The target is helix-turn-helix domain protein 2 from Achromobacter, whose residues appear without a prefix: MPPETKKRLELFAGRLRAARKGRGWTQARLATVASLGISTVRAIEHGEPSTSIGSYLAVLWALDLDSGIDQLVPADLAAASIGSTPIDTNF

The starting binder is an antibody Fv, with heavy (H:) and light (L:) chains each numbered sequentially: VH: EVQLVESGGGLVQPGGSLRLSCAASGFTILDYIMHWVRQAPGKGLEWVASINPKYSAISYADSVKGRFTISADTSKNTAYLQMNSLRAEDTAVYYCARQQNYELPNGTTVNAFLYWGQGTLVTVSS VL: DIQMTQSPSSLSASVGDRVTITCRASQSVFNFVAWYQQKPGKAPKLLIYSASFLESGVPSRFSGSRSGTDFTLTISSLQPEDFATYYCQQTFRRYTFGQGTKVEIK

Here is the predicted structure of the unmutated complex.
């Protein structure tokens, strides 16, 4: 796993932990809401890379923070890639 | 003993401003989520705003967003509600409340408002 | 954004009656519901937290239950001191109260 990716994930996990704590939720409450095991919530809050993206999204949803994923891969980029050929006209 | 004492209520004209204070004793507000809840005369309870001072986490009801600002001064153990652009519908008794944030042995969380002040009246009238 | 629809808005009952008050959440709030009692001129008093757990010092005649998005406060045998207004509150996302139920003497 690239070192920069691991560092970004650890910082992201720290922000998830802060968001949970800011709401006054325990890890057990977050696990219940997200339909995850408590060990999975702990792994997510430590930035464990082997934990599925679905589990991270479930945590984000539980914290009311999942809508931001819609901007992670811009919709105009996805629309442009629907065609099999790049739009670049300089080829 | 836990006590919450609100102050700063009074009569103000529409468009005016007031700052409410909630002085806490018997605990450190840094460790708890503090809330403002209002009750218009003869009406029900309406949650207004919350702050978790430790994490600078703040939330507002839609009815007050942009007009009210919740804050905390942990050195004075006091929470505040700055109310600007006041309207007649903001007329209410304003309570501060402390959220309980602990987990029972069976994993059940307690996040209800156990401690309340006695309220301060805000009247917005010409 | 989550609405708590409380019913009835008022009821009349006699001492000794079983009283049932309901709240319906507009979406799932899990068990993150509290119930409060309020008497005129007083701050609300916590009765029930997490849908069904009795706060310390609250009489055992009070109970709470959940069925999906429907939440119920029950007073098994109404006492003179129970004539008050009752509020439900969800605490899952923000802190929305129901509109209240006034319990009056018949």
């Amino acid at each position: 796993m690239p070192p920069e990716t691991k560092k970004r994930l650890e910082l992201f996990a720290g922000r998830l932990r802060a968001a949970r704590k800011g709401r006054g939720w325990t890890q057990a409450r977050l696990a219940t809401v997200a339909s995850l095991g408590i060990s999975t919530v702990r792994a997510i809050e430590h930035g464990e890379p082997s934990t599925s993206i679905g589990s991270y999204l479930a945590v984000l949803w539980a914290l009311d923070l999942d809508s931001g994923i819609d901007q992670l891969v811009p919709a105009d980029l996805a629309a442009a890639s629907i065609g099999s050929t790049p739009i670049d006209t300089n080829f | 003993e836990v006590q919450l004492v609100e102050s700063g209520g009074g009569l103000v004209q529409p468009g005016g401003s007031l700052r409410l204070s909630c002085a806490a004793s018997g605990f450190t507000i840094l460790d708890y989520i503090m809330h403002w809840v209002r009750q218009a005369p003869g009406k029900g309870l309406e949650w207004v705003a919350s702050i978790n001072p430790k994490y600078s986490a703040i939330s507002y009801a839609d009815s007050v967003k942009g007009r009210f600002t919740i804050s905390a001064d942990t050195s004075k153990n006091t929470a505040y509600l700055q109310m600007n652009s006041l309207r007649a519908e903001d007329t209410a008794v304003y309570y501060c409340a402390r959220q309980q944030n602990y987990e029972l042995p069976n994993g059940t969380t307690v996040n209800a408002f156990l401690y309340w002040g006695q309220g301060t009246l805000v009247t917005v009238s010409s | 954004d989550i609405q708590m629809t409380q019913s009835p808005s008022s009821l009349s009952a006699s001492v000794g009656d079983r009283v049932t008050i309901t709240c319906r959440a507009s979406q799932s709030v899990f068990n993150f519901v509290a119930w409060y009692q309020q008497k005129p001129g007083k701050a609300p008093k916590l009765l029930i937290y997490s849908a069904s757990f009795l706060e310390s010092g609250v009489p055992s005649r009070f109970s709470g239950s959940r069925s999906g998005t429907d939440f119920t406060l029950t007073i098994s045998s109404l006492q003179p001191e129970d004539f008050a207004t009752y509020y439900c509150q969800q605490t899952f996302r923000r802190y929305t109260f129901g509109q209240g139920t006034k319990v009056e003497i018949k």

All structures and binding outcomes described here are computed predictions rather than measurements.

The first variant combines H:Ile33Lys with H:Thr109Ser and is expected to hurt binding. In the parent, meaning the best design so far, H:Ile33 of CDR-H1 lightly touches Gly22, Arg23 and Gly24, while H:Thr109 of CDR-H3 rests against Arg29. A lysine near Arg23 could cause charge repulsion, but the variant has no reliably placed complex, and neither substitution can be singled out.

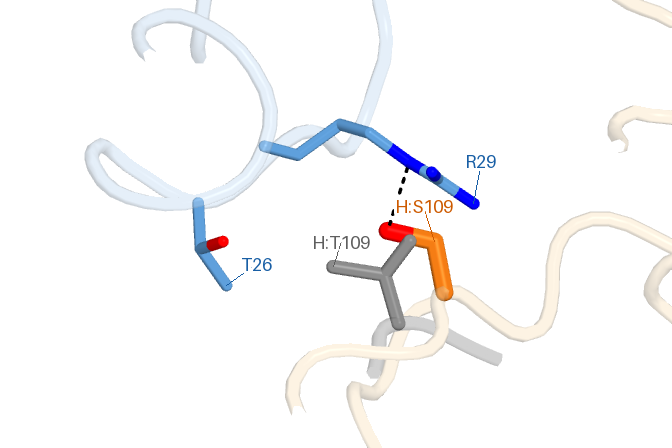
H:Thr109Ser is shown beside Thr26 and Arg29, with the old side chain in gray, the new one in orange and target residues in blue. In every panel, a dashed line is a polar contact in that particular model; the text counts only contacts that most of the models share.

Pairing H:Glu103Ile with L:Thr91Ile is also expected to hurt. The parent sets H:Glu103 of CDR-H3 against Thr26, and L:Thr91 of CDR-L3 just reaches Arg29. Both substitutions exchange polar groups for hydrocarbon, but the resulting binding mode is too uncertain to show which is responsible.

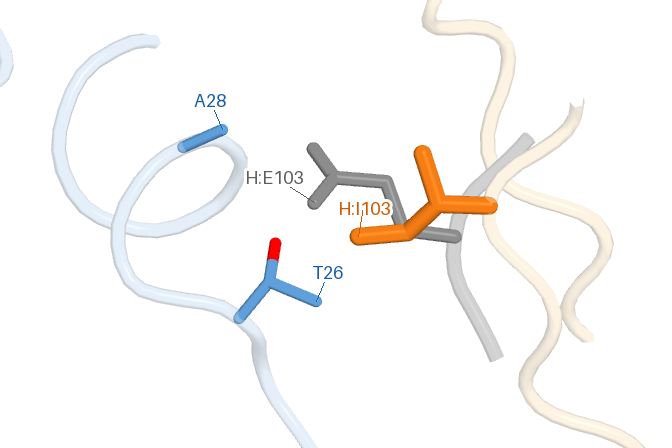
H:Glu103Ile is shown with target residues Thr26 and Ala28.

H:Asn101Thr, in CDR-H3, is expected to make little difference and is not retained. Either residue only grazes Gly24. Elsewhere, new backbone hydrogen bonds from H:Thr109 and L:Thr91 to Arg29 may offset losses that include the bond from H:Asn52 to Lys21 and the packing of H:Glu103 against Thr26.

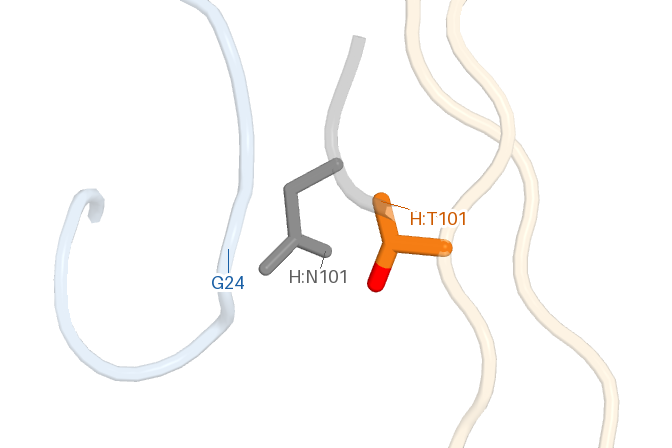
H:Asn101Thr appears next to Gly24 of the target.

Together, L:Arg93Tyr and L:Tyr95Met in CDR-L3 are expected to hurt severely. In the parent, L:Arg93 hydrogen-bonds to the Trp61 backbone and lies against Asp64 in a salt bridge, whereas L:Tyr95 only brushes Arg23. The variant cannot be placed with confidence, although these contacts make the lost arginine the likelier cause.

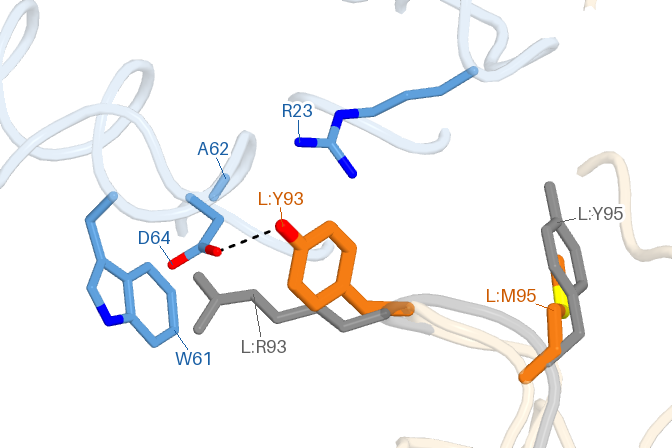
L:Arg93Tyr and L:Tyr95Met are drawn with target residues Arg23, Trp61, Ala62 and Asp64.

The single substitution L:Arg93Leu is likewise expected to hurt greatly, and again no dependable complex emerges. Leucine can neither pair with the charge of Asp64 nor donate a side-chain hydrogen bond to Trp61. With the position isolated, the result suggests that this edge of the site relies on the reach and positive charge of arginine.

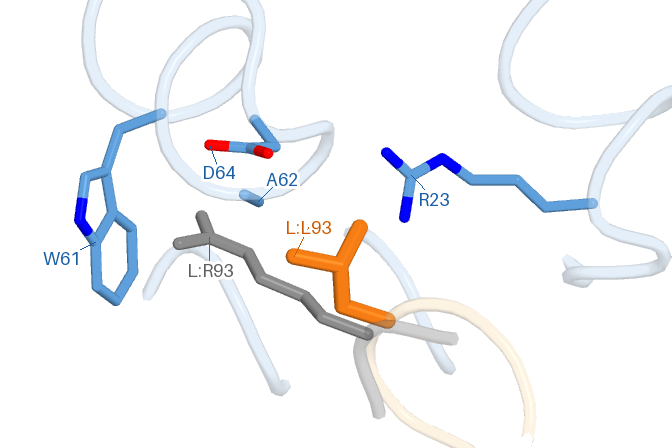
L:Arg93Leu is shown among target residues Arg23, Trp61, Ala62 and Asp64.

In CDR-H2, H:Ala57Phe is expected to help, and this variant becomes the parent. Alanine contacts only Gly22, whereas the phenyl ring extends to Arg23 as well. Because glycine leaves its backbone exposed, a broad, flat side chain plausibly covers this helix end better than a methyl group does.

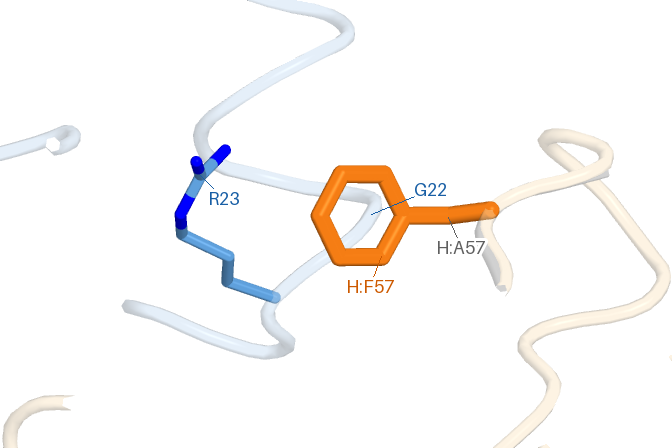
H:Ala57Phe is shown against Gly22 and Arg23 of the target.

Adding H:Asn52Arg and L:Phe92Ser to the new parent is expected to hurt. H:Asn52 in CDR-H2 hydrogen-bonds to the backbones of Lys21 and Gly22, and arginine keeps only the bond to Lys21. In CDR-L3, serine reduces the packing of L:Phe92 against Trp25 and Val33 to a faint touch, while L:Phe30 loses Trp61. New contacts elsewhere with Thr26, Arg29 and Thr32 apparently fail to compensate.

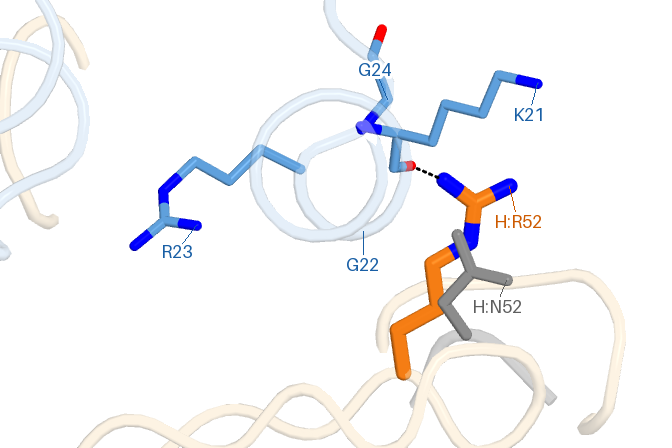
H:Asn52Arg appears alongside the target segment from Lys21 to Gly24.

The variant carrying H:Ile33Val and H:Thr109Pro is expected to hurt binding badly. In the parent, these positions lie against Arg23 and Arg29, respectively. Valine has less reach than isoleucine, and proline restricts the loop and removes a backbone hydrogen-bond donor. Either effect could matter, but there is no trustworthy structure to distinguish them.

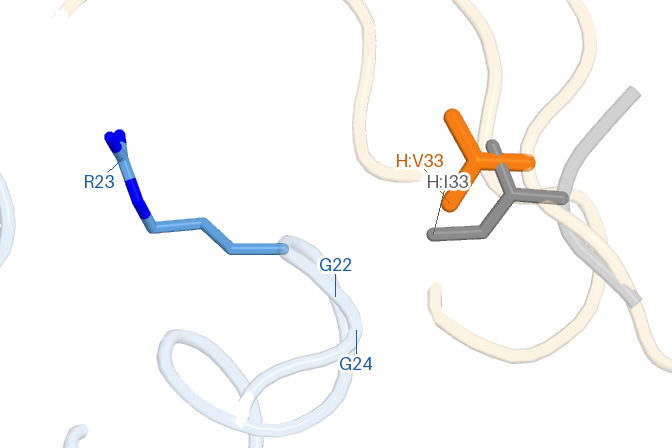
H:Ile33Val is drawn with target residues Gly22, Arg23 and Gly24.

L:Phe30Leu with L:Thr91Leu is also expected to hurt severely, leaving the binding mode unresolved. The parent's L:Phe30, in CDR-L1, covers Val33 and Trp61, while L:Thr91 makes no consistent contact. Leucine may cover that hydrophobic patch less well than a ring, although added bulk at L:91 could also contribute.

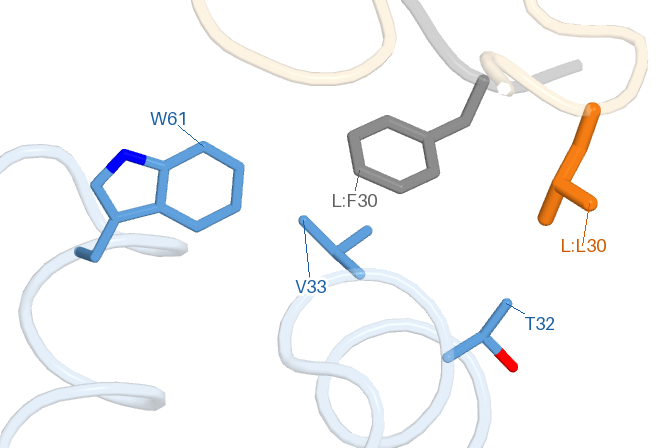
L:Phe30Leu is shown near Thr32, Val33 and Trp61 of the target.

Combining H:Thr109Ser with H:Asn111Asp in CDR-H3 is expected to help, and both are carried forward. Where threonine leaned on Arg29, H:Ser109 sits against Thr26, bonds to its backbone, and uses its own backbone to hydrogen-bond with Thr26 and Arg29. H:Asn111 only skimmed Trp25 and Arg29, but the similarly sized aspartate forms a salt bridge with Arg29. Closer seating of the loop and charge pairing may both contribute, and their effects cannot be separated.

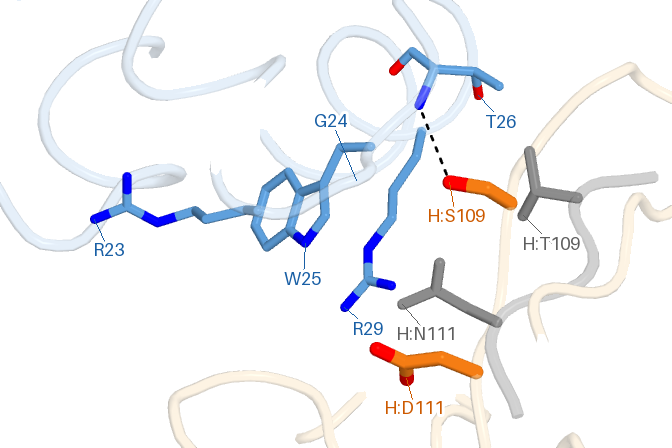
H:Thr109Ser and H:Asn111Asp are drawn with target residues Arg23 to Thr26 and Arg29.

On this parent, H:Tyr55Phe plus H:Ser109Lys is expected to hurt greatly. At H:55 in CDR-H2, either ring lies against Lys21 and Gly22. Lysine at H:109, however, loses the serine's hydrogen bonds and scarcely reaches Gly24 and Arg29. Its length and positive charge beside Arg29 are the more plausible cause, though the missing tyrosine hydroxyl cannot be excluded.

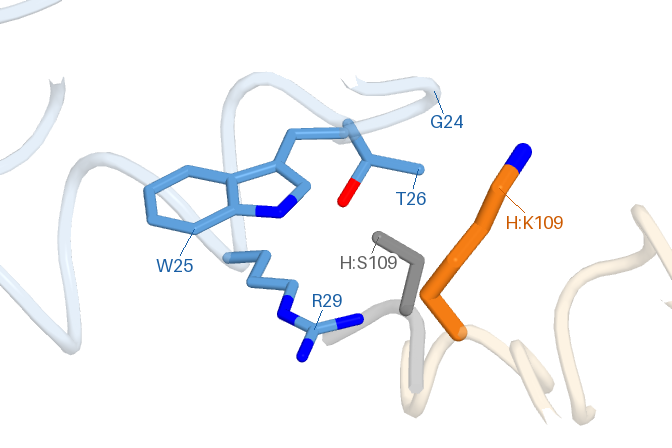
H:Ser109Lys is shown with target residues Gly24, Trp25, Thr26 and Arg29.

L:Phe32Trp, in CDR-L1, is expected to hurt. Phenylalanine fits against Arg29 and Val33, whereas tryptophan keeps Arg29 but exchanges Val33 for Thr32. The nearby L:Phe30 also loses Trp61, suggesting that the larger ring disturbs the fit of the light chain over the hydrophobic patch.

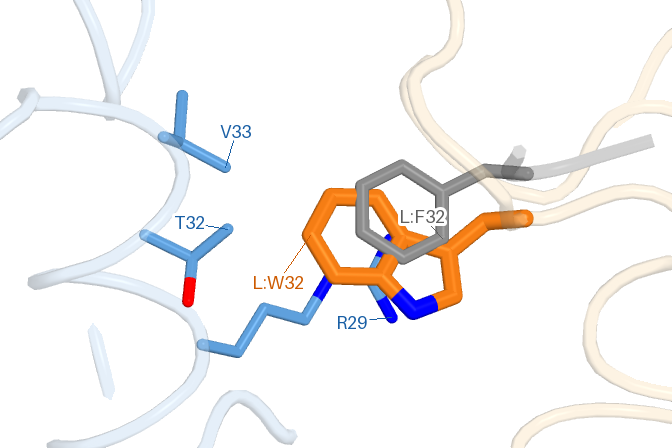
L:Phe32Trp appears beside Arg29, Thr32 and Val33 of the target.

The CDR-H3 substitution H:Thr108Val is expected to hurt as well. In this parent, threonine rests on Arg29 and hydrogen-bonds to Thr32. Valine has a similar shape but no hydroxyl, and it holds no stable target contact, so the bond probably helps position the residue. Elsewhere, H:Asn101 gains packing against Gly24 and L:Arg93 loses packing against Trp61.

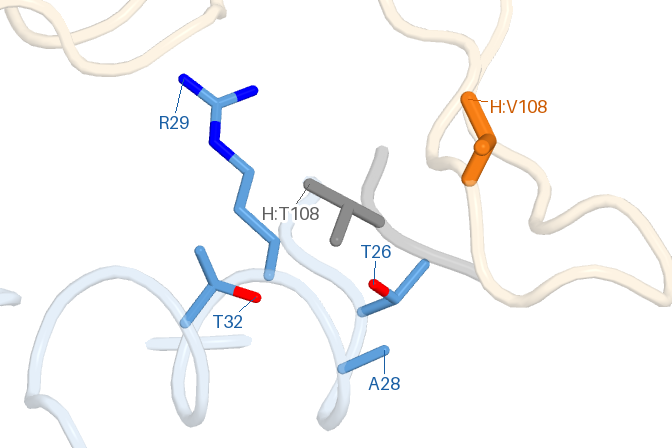
H:Thr108Val is drawn with target residues Thr26, Ala28, Arg29 and Thr32.

Introducing H:Gly107Asn and H:Ser109Tyr together is expected to hurt. The backbone hydrogen bond from H:Gly107 to Thr26 disappears. Tyrosine lies against Trp25, Thr26 and Arg29 and bonds to the Gly24 backbone, but gives up the serine's hydrogen bonds. Added bulk thus seems a poor exchange for close backbone contact in this part of CDR-H3.

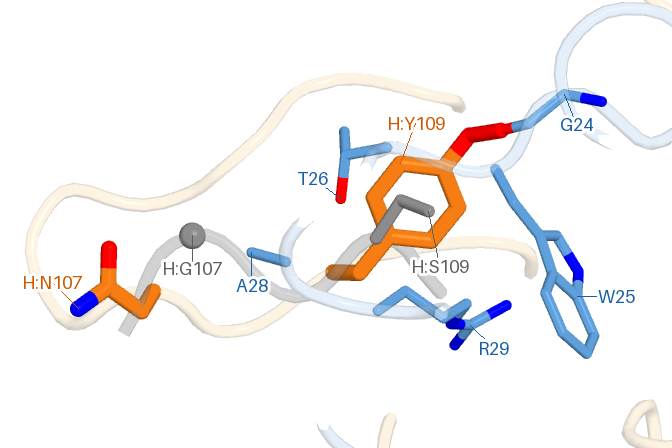
H:Gly107Asn and H:Ser109Tyr are shown with target residues Gly24 to Thr26, Ala28 and Arg29.

H:Ile29Val with H:Glu103Ile is expected to help, and the pair enters the parent. Neither residue at H:29 in CDR-H1 contacts the target consistently, and H:Ile33 loses its packing against Arg23. H:Ile103 settles against Thr26, which glutamate only grazed in the preceding parent. A nonpolar neighbor may suit the threonine's methyl group, but H:Glu103Ile also belonged to the unfavorable pair with L:Thr91Ile, so its own contribution remains uncertain.

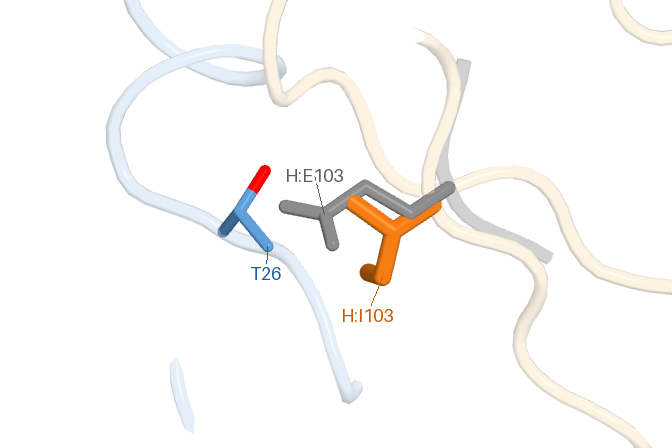
H:Glu103Ile is shown next to Thr26 of the target.

Repeated on this parent, H:Thr108Val is expected neither to help nor to hurt, and it is not kept. Threonine here contacts Arg29 without bonding to Thr32, which may explain why its hydroxyl is now dispensable. Valine lies against both Ala28 and Arg29, while the contact of L:Phe30 with Trp61 and the salt bridge from L:Arg93 to Asp64 are lost.

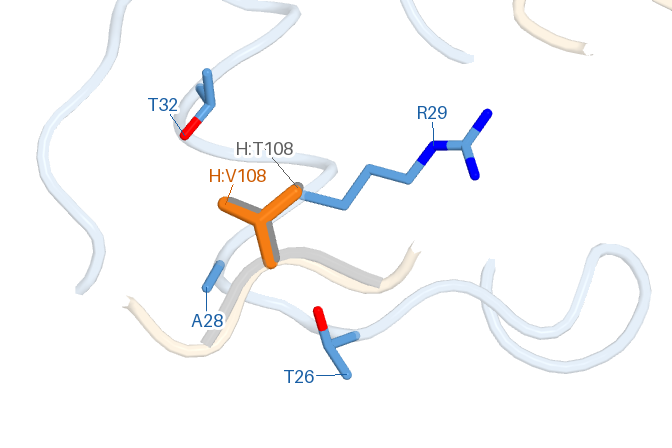
H:Thr108Val appears among target residues Thr26, Ala28, Arg29 and Thr32.

The best design overall carries H:Ile29Val, H:Ala57Phe, H:Glu103Ile, H:Thr109Ser and H:Asn111Asp. Its interface is modelled with confidence, and together these substitutions are expected to help binding greatly relative to the start. Its sequence is: VH: EVQLVESGGGLVQPGGSLRLSCAASGFTVLDYIMHWVRQAPGKGLEWVASINPKYSFISYADSVKGRFTISADTSKNTAYLQMNSLRAEDTAVYYCARQQNYILPNGTSVDAFLYWGQGTLVTVSS VL: DIQMTQSPSSLSASVGDRVTITCRASQSVFNFVAWYQQKPGKAPKLLIYSASFLESGVPSRFSGSRSGTDFTLTISSLQPEDFATYYCQQTFRRYTFGQGTKVEIK

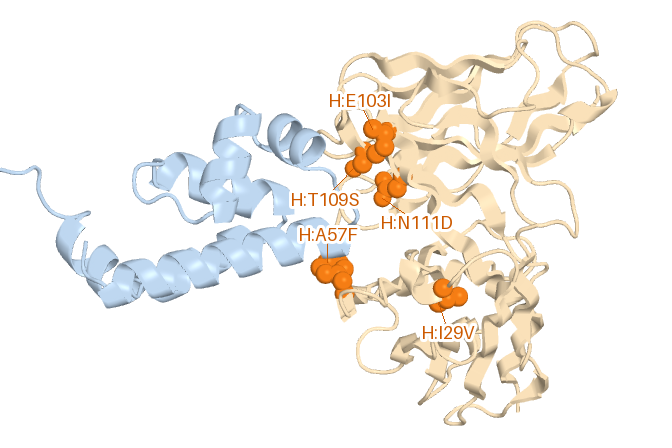
The whole final complex is shown with the target in pale blue, the binder in pale orange and side chains that differ from the start as orange spheres.

The predictions favor a binder that covers the helix end at Lys21 to Arg23 with aromatic rings at H:55 and H:57, while H:Asn52 bonds to the exposed backbone. Around Thr26 and Arg29, they favor small residues that allow backbone hydrogen bonding, namely H:Gly107 and H:Ser109, together with an acidic H:Asp111 facing Arg29. Nonpolar H:Ile103 is favored in the company of H:Val29, and the hydroxyl of H:Thr108 appears to matter when it reaches Thr32. On the light chain, the preferred arrangement places phenylalanines at L:30, L:32 and L:92 around Val33, with L:Phe30 extending to Trp61, and a positively charged L:Arg93 against Asp64.

The clearest changes to avoid are replacing L:Arg93 with an uncharged residue and enlarging L:Phe32 to tryptophan. With less certainty, because they occur only in paired substitutions, the predictions also disfavor lysine, tyrosine or proline at H:109, smaller side chains at L:30 or L:92, and larger hydrophobic ones at L:91.